A series of minibinder variants against an OB domain-containing protein

The target is an OB domain-containing protein from Actinomycetota.

Target sequence: MSAVATPIRELNAREMATVEGRVVAITVEPHDAAPRLTARIDDGTGRIDAVFMGRRSIAGIEPGARVSVAGRVCEADAALRLFNPRFEIR

Starting binder sequence: PRFFDIEIEGVPYRVDADDIVVWEFIQGGGILKVEILLMGGKEIISYAKTQKEFNEKISAVEDPREQ

Structure prediction before any mutation:
Amino acid sequence: MSAVATPIRELNAREMATVEGRVVAITVEPHDAAPRLTARIDDGTGRIDAVFMGRRSIAGIEPGARVSVAGRVCEADAALRLFNPRFEIR
Amino acid sequence: PRFFDIEIEGVPYRVDADDIVVWEFIQGGGILKVEILLMGGKEIISYAKTQKEFNEKISAVEDPREQ
């Protein structure tokens, strides 16, 4: 699989995309039954949130990490997000 | 209740882990800033060297329900 990263500023809702950038913030909603971890990724052209359901932490995904995430781009609350994307730590 | 202590600018605060709505880790200047939002709208700002340090602190105080 040869996935070419799309600049965040060029993303469109409802498309599959690969984004590569740095994690600038991690938000954790620690609900016992439905925890959620959100990694905010900055690629120099914009920022997008990668939302991971069911986890409070993911090894290697932390502020400062360089990551590649791939998944369907969704619009929620007037912002583009990736829900449960496939990821790789760079 | 599951309490743990957070130090904010040298002042300890006792926080009930069950009251935490969300926490956010923000990289800043060689230390990790942790912003914690509690039920009722109160915000607490704390610092940790790593996510692991904070995560371990939280997990330790959640044990009574898991045992």

All structures and effects on binding described here come from computation, and none has been measured experimentally.

Step 1 mutates binder Phe25 to Leu and Gln51 to Leu, and predicted affinity decreases sharply. In the starting design, Phe25 sits on the binder's third strand, where it shares a backbone hydrogen bond with target Ile26 and rests against that residue. Gln51, on the helix, lies against target Glu62 and Pro63. The variant cannot be placed reliably on the target. Leucine may cover Ile26 less well than a flat ring does, but either mutation could be responsible. The starting sequence remains the working design, the best so far, on which each step builds.

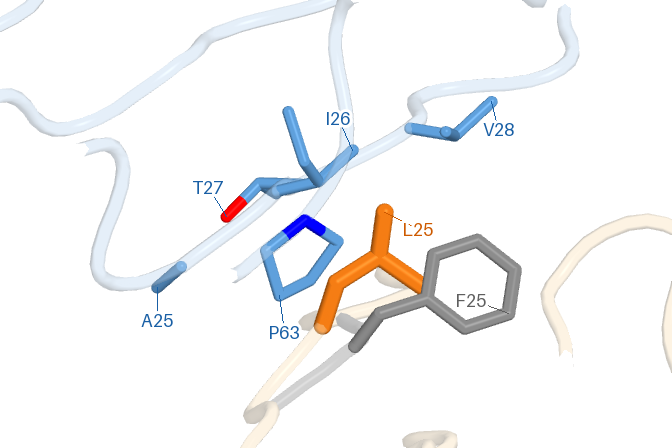
Phe25 to Leu, overlaid on the earlier pose near target Ile26, Val28 and Pro63, with the old side chain gray, the new one orange and target residues blue. The close-ups each come from a single predicted structure, whose polar contacts are dashed; the text follows the consensus of the predictions, so the two can differ.

Step 2 changes binder Val22 to Met, Glu24 to Tyr and Gln27 to Trp, and comes out behind in the prediction. The original residues, all on the third strand, meet target Glu29, Thr27 and Pro63, respectively. Each replacement is bulkier, so crowding along the paired strands is plausible, though the modelled complex is too uncertain to show it. None is kept.

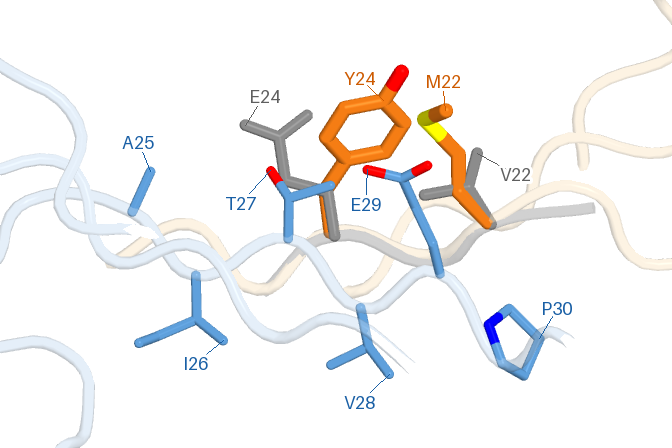
Val22 to Met and Glu24 to Tyr, beside the target stretch from Ala25 to Pro30.

In step 3, binder Phe25 to Trp with Leu32 to Ala is expected to reduce affinity greatly. Leu32, on the fourth strand, contacts target Pro63, while Phe25 covers target Ile26. Enlarging one hydrophobic side chain and shortening the other may spoil the fit to this nonpolar patch. No dependable binding geometry emerges, and the working design stays as it is.

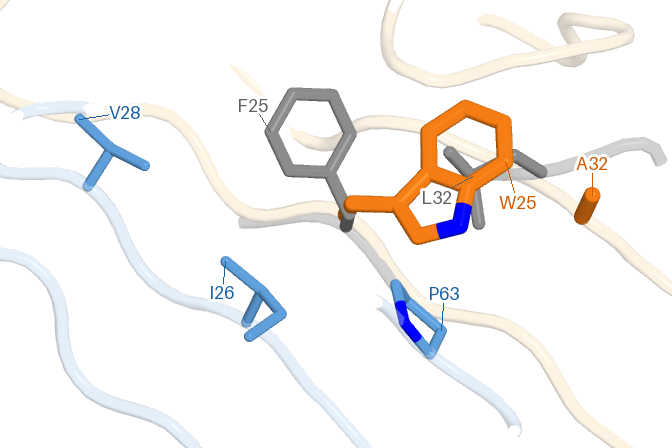
Phe25 to Trp and Leu32 to Ala, superimposed on the earlier pose with target Ile26, Val28 and Pro63.

Step 4 makes the single binder mutation Val22 to Ala, and predicted affinity increases. Alanine still touches target Glu29, and binder Phe25 now reaches target Pro63 as well as Ile26. Valine is usually the better strand former, so the benefit probably lies in fit: a smaller side chain may let the binder settle more snugly. Ala22 joins the working design.

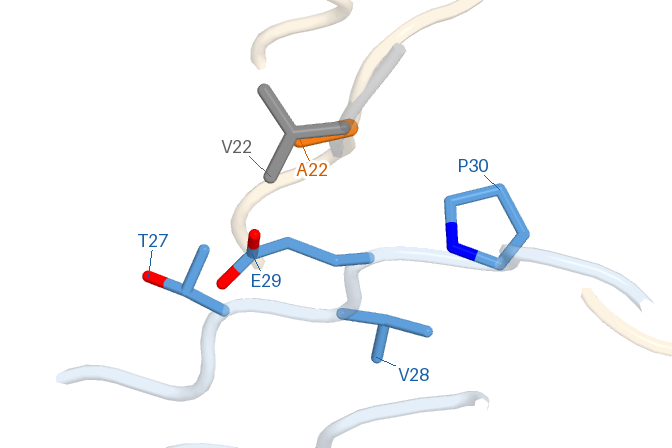
Val22 to Ala, with target Thr27, Val28, Glu29 and Pro30.

Step 5, binder Phe25 to Lys, comes out far behind in the prediction. The ring that spans target Ile26 and Pro63 gives way to a flexible, charged chain, and the binder no longer has a well-defined position. Lysine could in principle make the same backbone hydrogen bond, which suggests that the cost comes from losing the ring or bringing a charge onto a nonpolar surface. Phe25 stays.

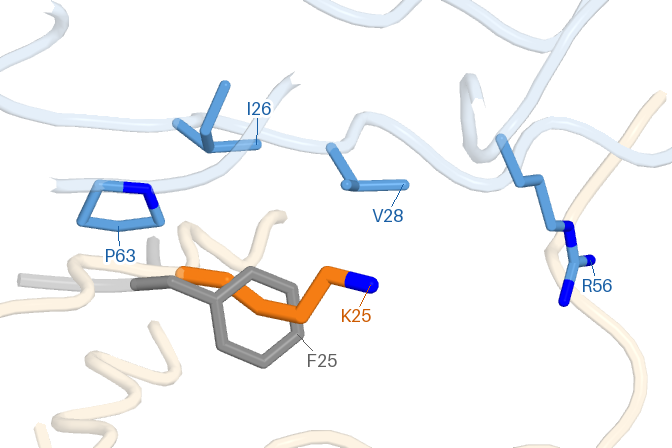
Phe25 to Lys, laid onto the earlier pose among target Ile26, Val28, Arg56 and Pro63.

Step 6 combines binder Trp23 to Val, Gln27 to Ser and Glu62 to Met, leaving predicted affinity about the same. Val23 keeps the backbone hydrogen bond to target Val28 but loses tryptophan's packing against Val28 and Pro30. On the helix, Met62 gives up both a salt bridge to target Arg56 and a like-charge approach to target Asp32. Binder Ala22, Glu24 and Phe25 also lose some packing. However, where Gln27 only grazes target Pro63, Ser27 hydrogen bonds to target Arg22 and lies against target Val24, pairing with its backbone. Gains and losses may cancel, and the variant is not carried forward.

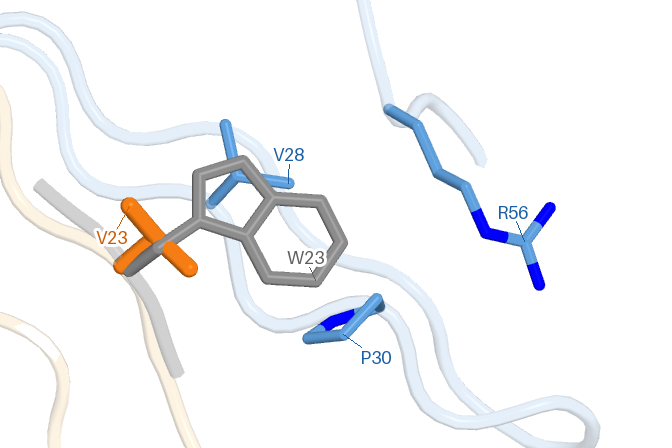
Trp23 to Val, facing target Val28, Pro30 and Arg56.

With binder Ile20 to Leu and Ala22 to Ile in step 7, predicted affinity decreases steeply. In the working design, Ile20 brushes target Pro30 from a loop and Ala22 meets target Glu29. The variant gives no trustworthy complex and is set aside. Renewed bulk at position 22 would fit with step 4, although the loop mutation may contribute too.

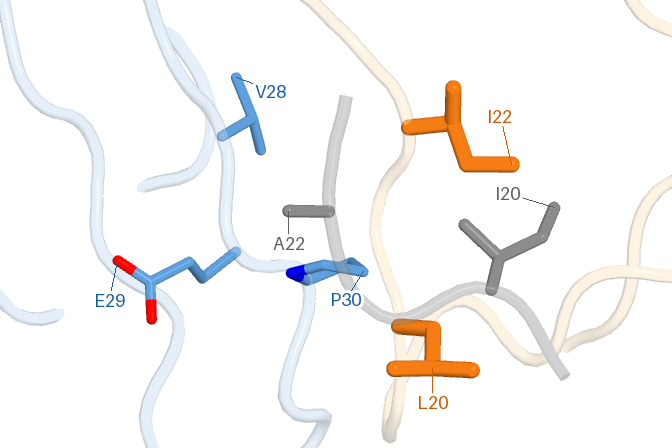
Ile20 to Leu and Ala22 to Ile, overlaid on the earlier pose beside target Val28, Glu29 and Pro30.

Step 8 shortens binder Ile26 to Val and Glu62 to Asp, and the prediction is essentially level. Position 26 stays at the fringe, skimming target Val24 and Ala25 in place of Val24 and Pro63. Asp62 has no persistent contact, so the attraction to target Arg56 and the repulsion from target Asp32 disappear together, perhaps offsetting each other. The working design is unchanged.

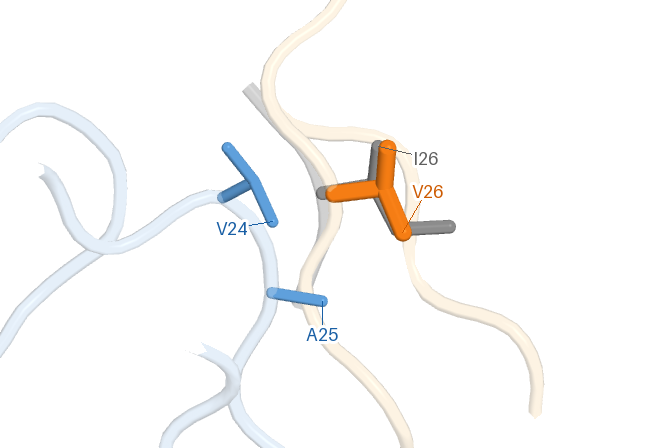
Ile26 to Val, next to target Val24 and Ala25.

Step 9 pairs binder Trp23 to Val with Gln27 to His and is expected to reduce affinity substantially. It removes the indole that lies on target Val28 and Pro30 and puts a ring at a position near target Pro63. The new contacts cannot be assigned with confidence. Since Val23 is tolerated in step 6, either histidine fits poorly or losing tryptophan needs compensation that is missing here. The pair is not adopted.

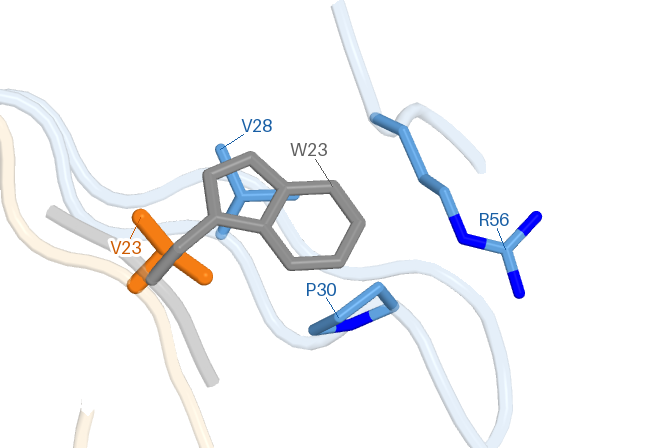
Trp23 to Val, shown with target Val28, Pro30 and Arg56.

Step 10 introduces binder Ile26 to Val, Gly28 to Asp and Glu66 to Asn, and comes out ahead in the prediction. Val26 makes only glancing contact with target Val24, Ala25 and Pro63. Neither position 28 on the strand nor position 66 on the helix engages the target steadily, before or after. Elsewhere, binder Glu24 trades packing against target Thr27 for a hydrogen bond to it. That may help, but the contacts do not reveal which mutation matters. All three enter the working design.

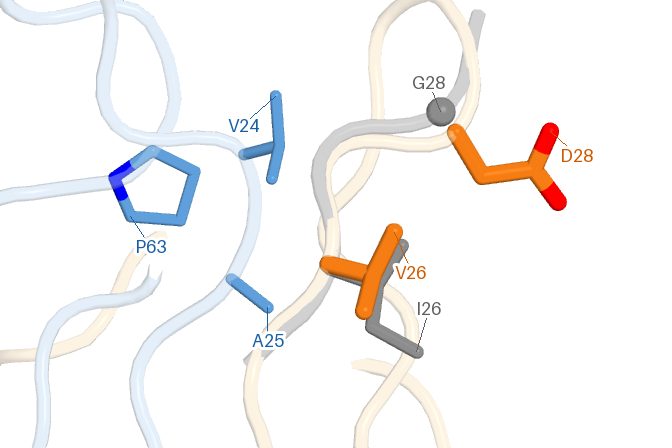
Ile26 to Val and Gly28 to Asp, with target Val24, Ala25 and Pro63.

In step 11, binder Ile20 to Trp brings a large decrease in predicted affinity. Isoleucine is only lightly in touch with target Pro30, yet with tryptophan the binder finds no convincing placement. The indole may be too large for this loop position, or may disturb the loop itself. Ile20 is retained.

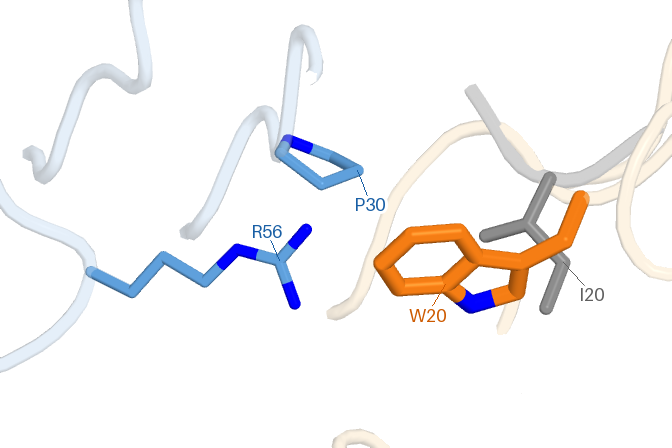
Ile20 to Trp, superimposed on the earlier pose near target Pro30 and Arg56.

Step 12 mutates binder Ala22 to Ile alone, which is expected to reduce affinity. Isoleucine touches target Thr27 as well as Glu29, but binder Glu24 loses its hydrogen bond to Thr27 and simply leans on it. The added contact thus comes at a net cost, plausibly because a branched side chain hinders the close approach of the strands. Ala22 stays.

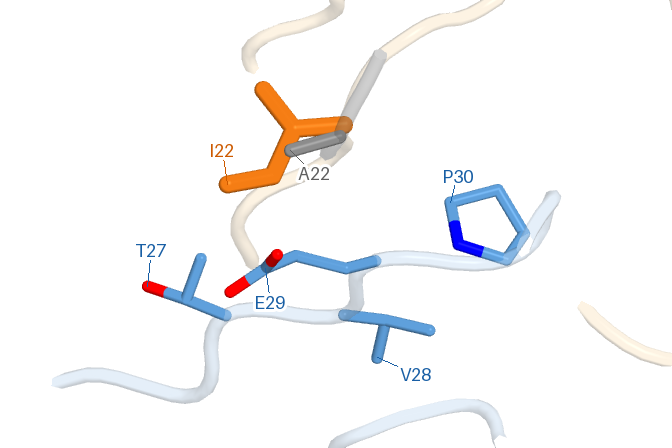
Ala22 to Ile, opposite the target stretch from Thr27 to Pro30.

Step 13 takes binder Ala22 to Val, Val26 to Ile and Glu62 to Met, and falls behind in the prediction. Val22 still meets target Glu29, Ile26 has no lasting contact, and Met62 exchanges its charged neighbours for target Pro30. The hydrogen bond from binder Glu24 to target Thr27 is again lost. Steps 4 and 12 make position 22 the likeliest cause, though it is not isolated here. None of these is kept.

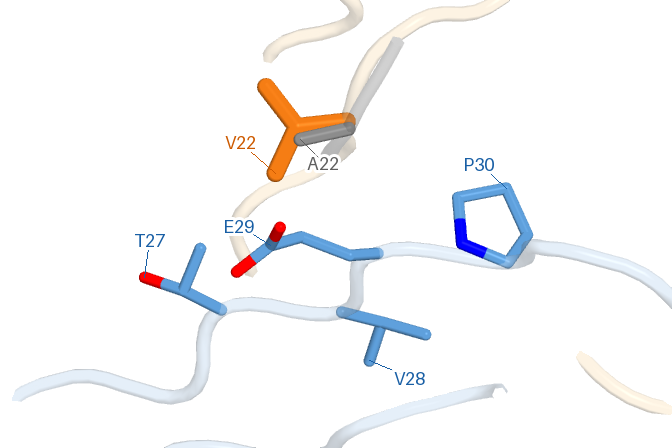
Ala22 to Val, alongside target Thr27, Val28, Glu29 and Pro30.

Step 14 reverses a charge with binder Glu62 to Arg, and predicted affinity decreases markedly. Glutamate bridges to target Arg56 while lying close to target Asp32; with arginine, the arrangement of the complex is unresolved. Because steps 6 and 8 lose that bridge at no net cost, the penalty more likely reflects a long, positive side chain arriving near Arg56. The working design keeps Glu62.

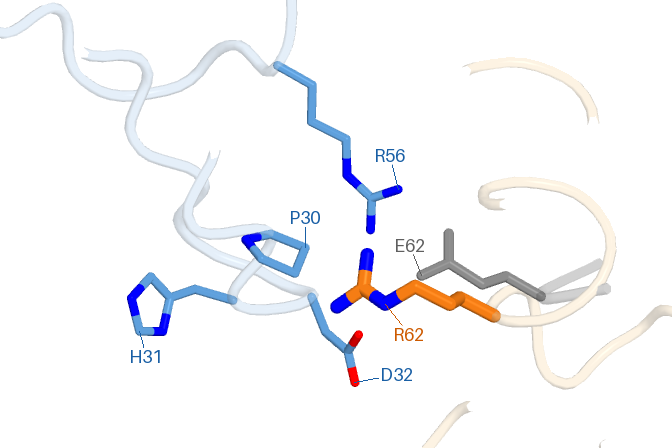
Glu62 to Arg, laid onto the earlier pose with target Pro30, His31, Asp32 and Arg56.

Step 15 changes binder Ile20 to Met, Trp23 to Thr and Gln51 to Ala, and comes out a long way behind in the prediction. Beforehand, Ile20 skims target Pro30, Trp23 covers target Val28 and Pro30, and Gln51 hydrogen bonds to the backbone of target Ile61 while resting on target Glu62. The mutations may weaken two separate parts of the interface at once, but there is no reliable model to confirm it. The variant is dropped.

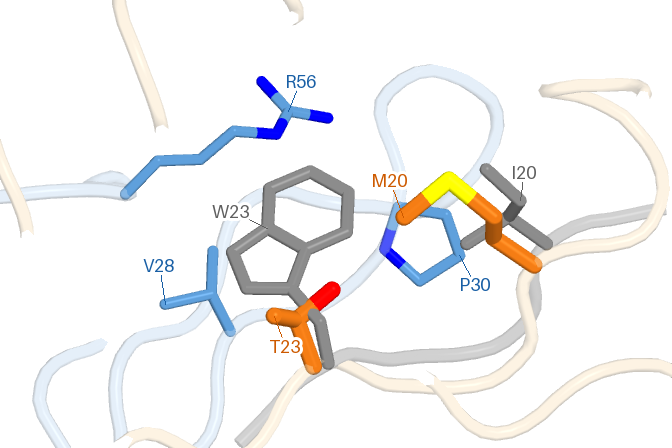
Trp23 to Thr and Ile20 to Met, near target Val28, Pro30 and Arg56.

Step 16 combines binder Trp23 to Val with Arg65 to Ile, and predicted affinity increases greatly. Val23 preserves the backbone hydrogen bond to target Val28 while giving up the indole's packing. On the helix, where Arg65 has no steady partner, Ile65 settles against target Pro30. The binder also shifts: its Ile20 closes onto target Pro30, and its Gln27 pairs with the backbone of target Val24 and rests on target Pro63. In exchange, binder Ala22 and Leu32 leave target Glu29 and Pro63, and binder Glu24 loses its hydrogen bond to target Thr27. Since Val23 brings no net gain in its earlier combinations, it may be making room for Ile65 to cover the proline, though neither mutation is tested alone. Both are carried forward.

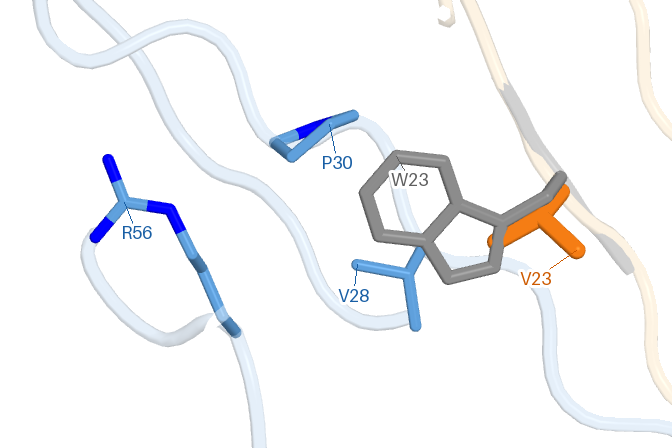
Trp23 to Val, beside target Val28, Pro30 and Arg56.

The design from step 16 is the best overall, with a confidently modelled interface and a predicted affinity far above that of the start. It carries Val22 to Ala, Trp23 to Val, Ile26 to Val, Gly28 to Asp, Arg65 to Ile and Glu66 to Asn.

Final binder sequence: PRFFDIEIEGVPYRVDADDIVAVEFVQDGGILKVEILLMGGKEIISYAKTQKEFNEKISAVEDPINQ

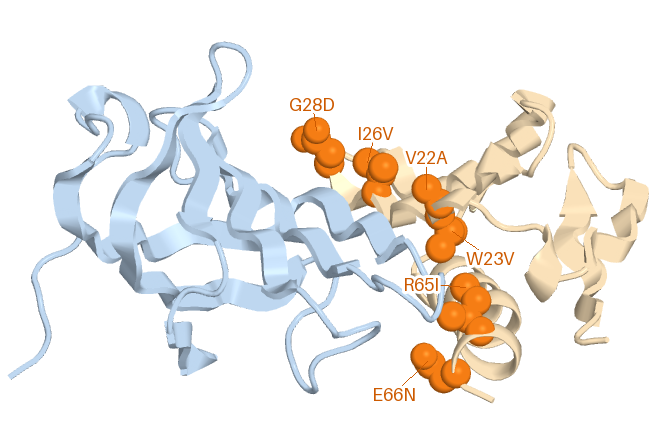
The whole final complex, with the target pale blue, the binder pale orange and the side chains that differ from the start as orange spheres.

Against this target, the predictions favor a binder that pairs strand to strand, with backbone hydrogen bonds from binder positions 23, 25 and 27 to target Val28, Ile26 and Val24. At the centre they favor phenylalanine at position 25, over target Ile26. Nearby, alanine does better than valine or isoleucine at binder position 22. In the final model, binder Glu24 lies on target Ala25, and binder Asp28 touches target Val24 and forms a salt bridge with target Arg47, although the separate value of those contacts is untested.

The predictions also favor nonpolar cover for the target's flanking prolines: binder Ile20 and Ile65 on Pro30, and binder Phe54 and Ile58, joined by Gln27, on Pro63. Valine serves at binder position 23 when other contacts make up for the missing tryptophan. The changes predicted to be worth avoiding are lysine at binder position 25, added bulk at 22, tryptophan at 20 and arginine at 62. Leucine and tryptophan at 25 are also suspect, though each appears only alongside another mutation.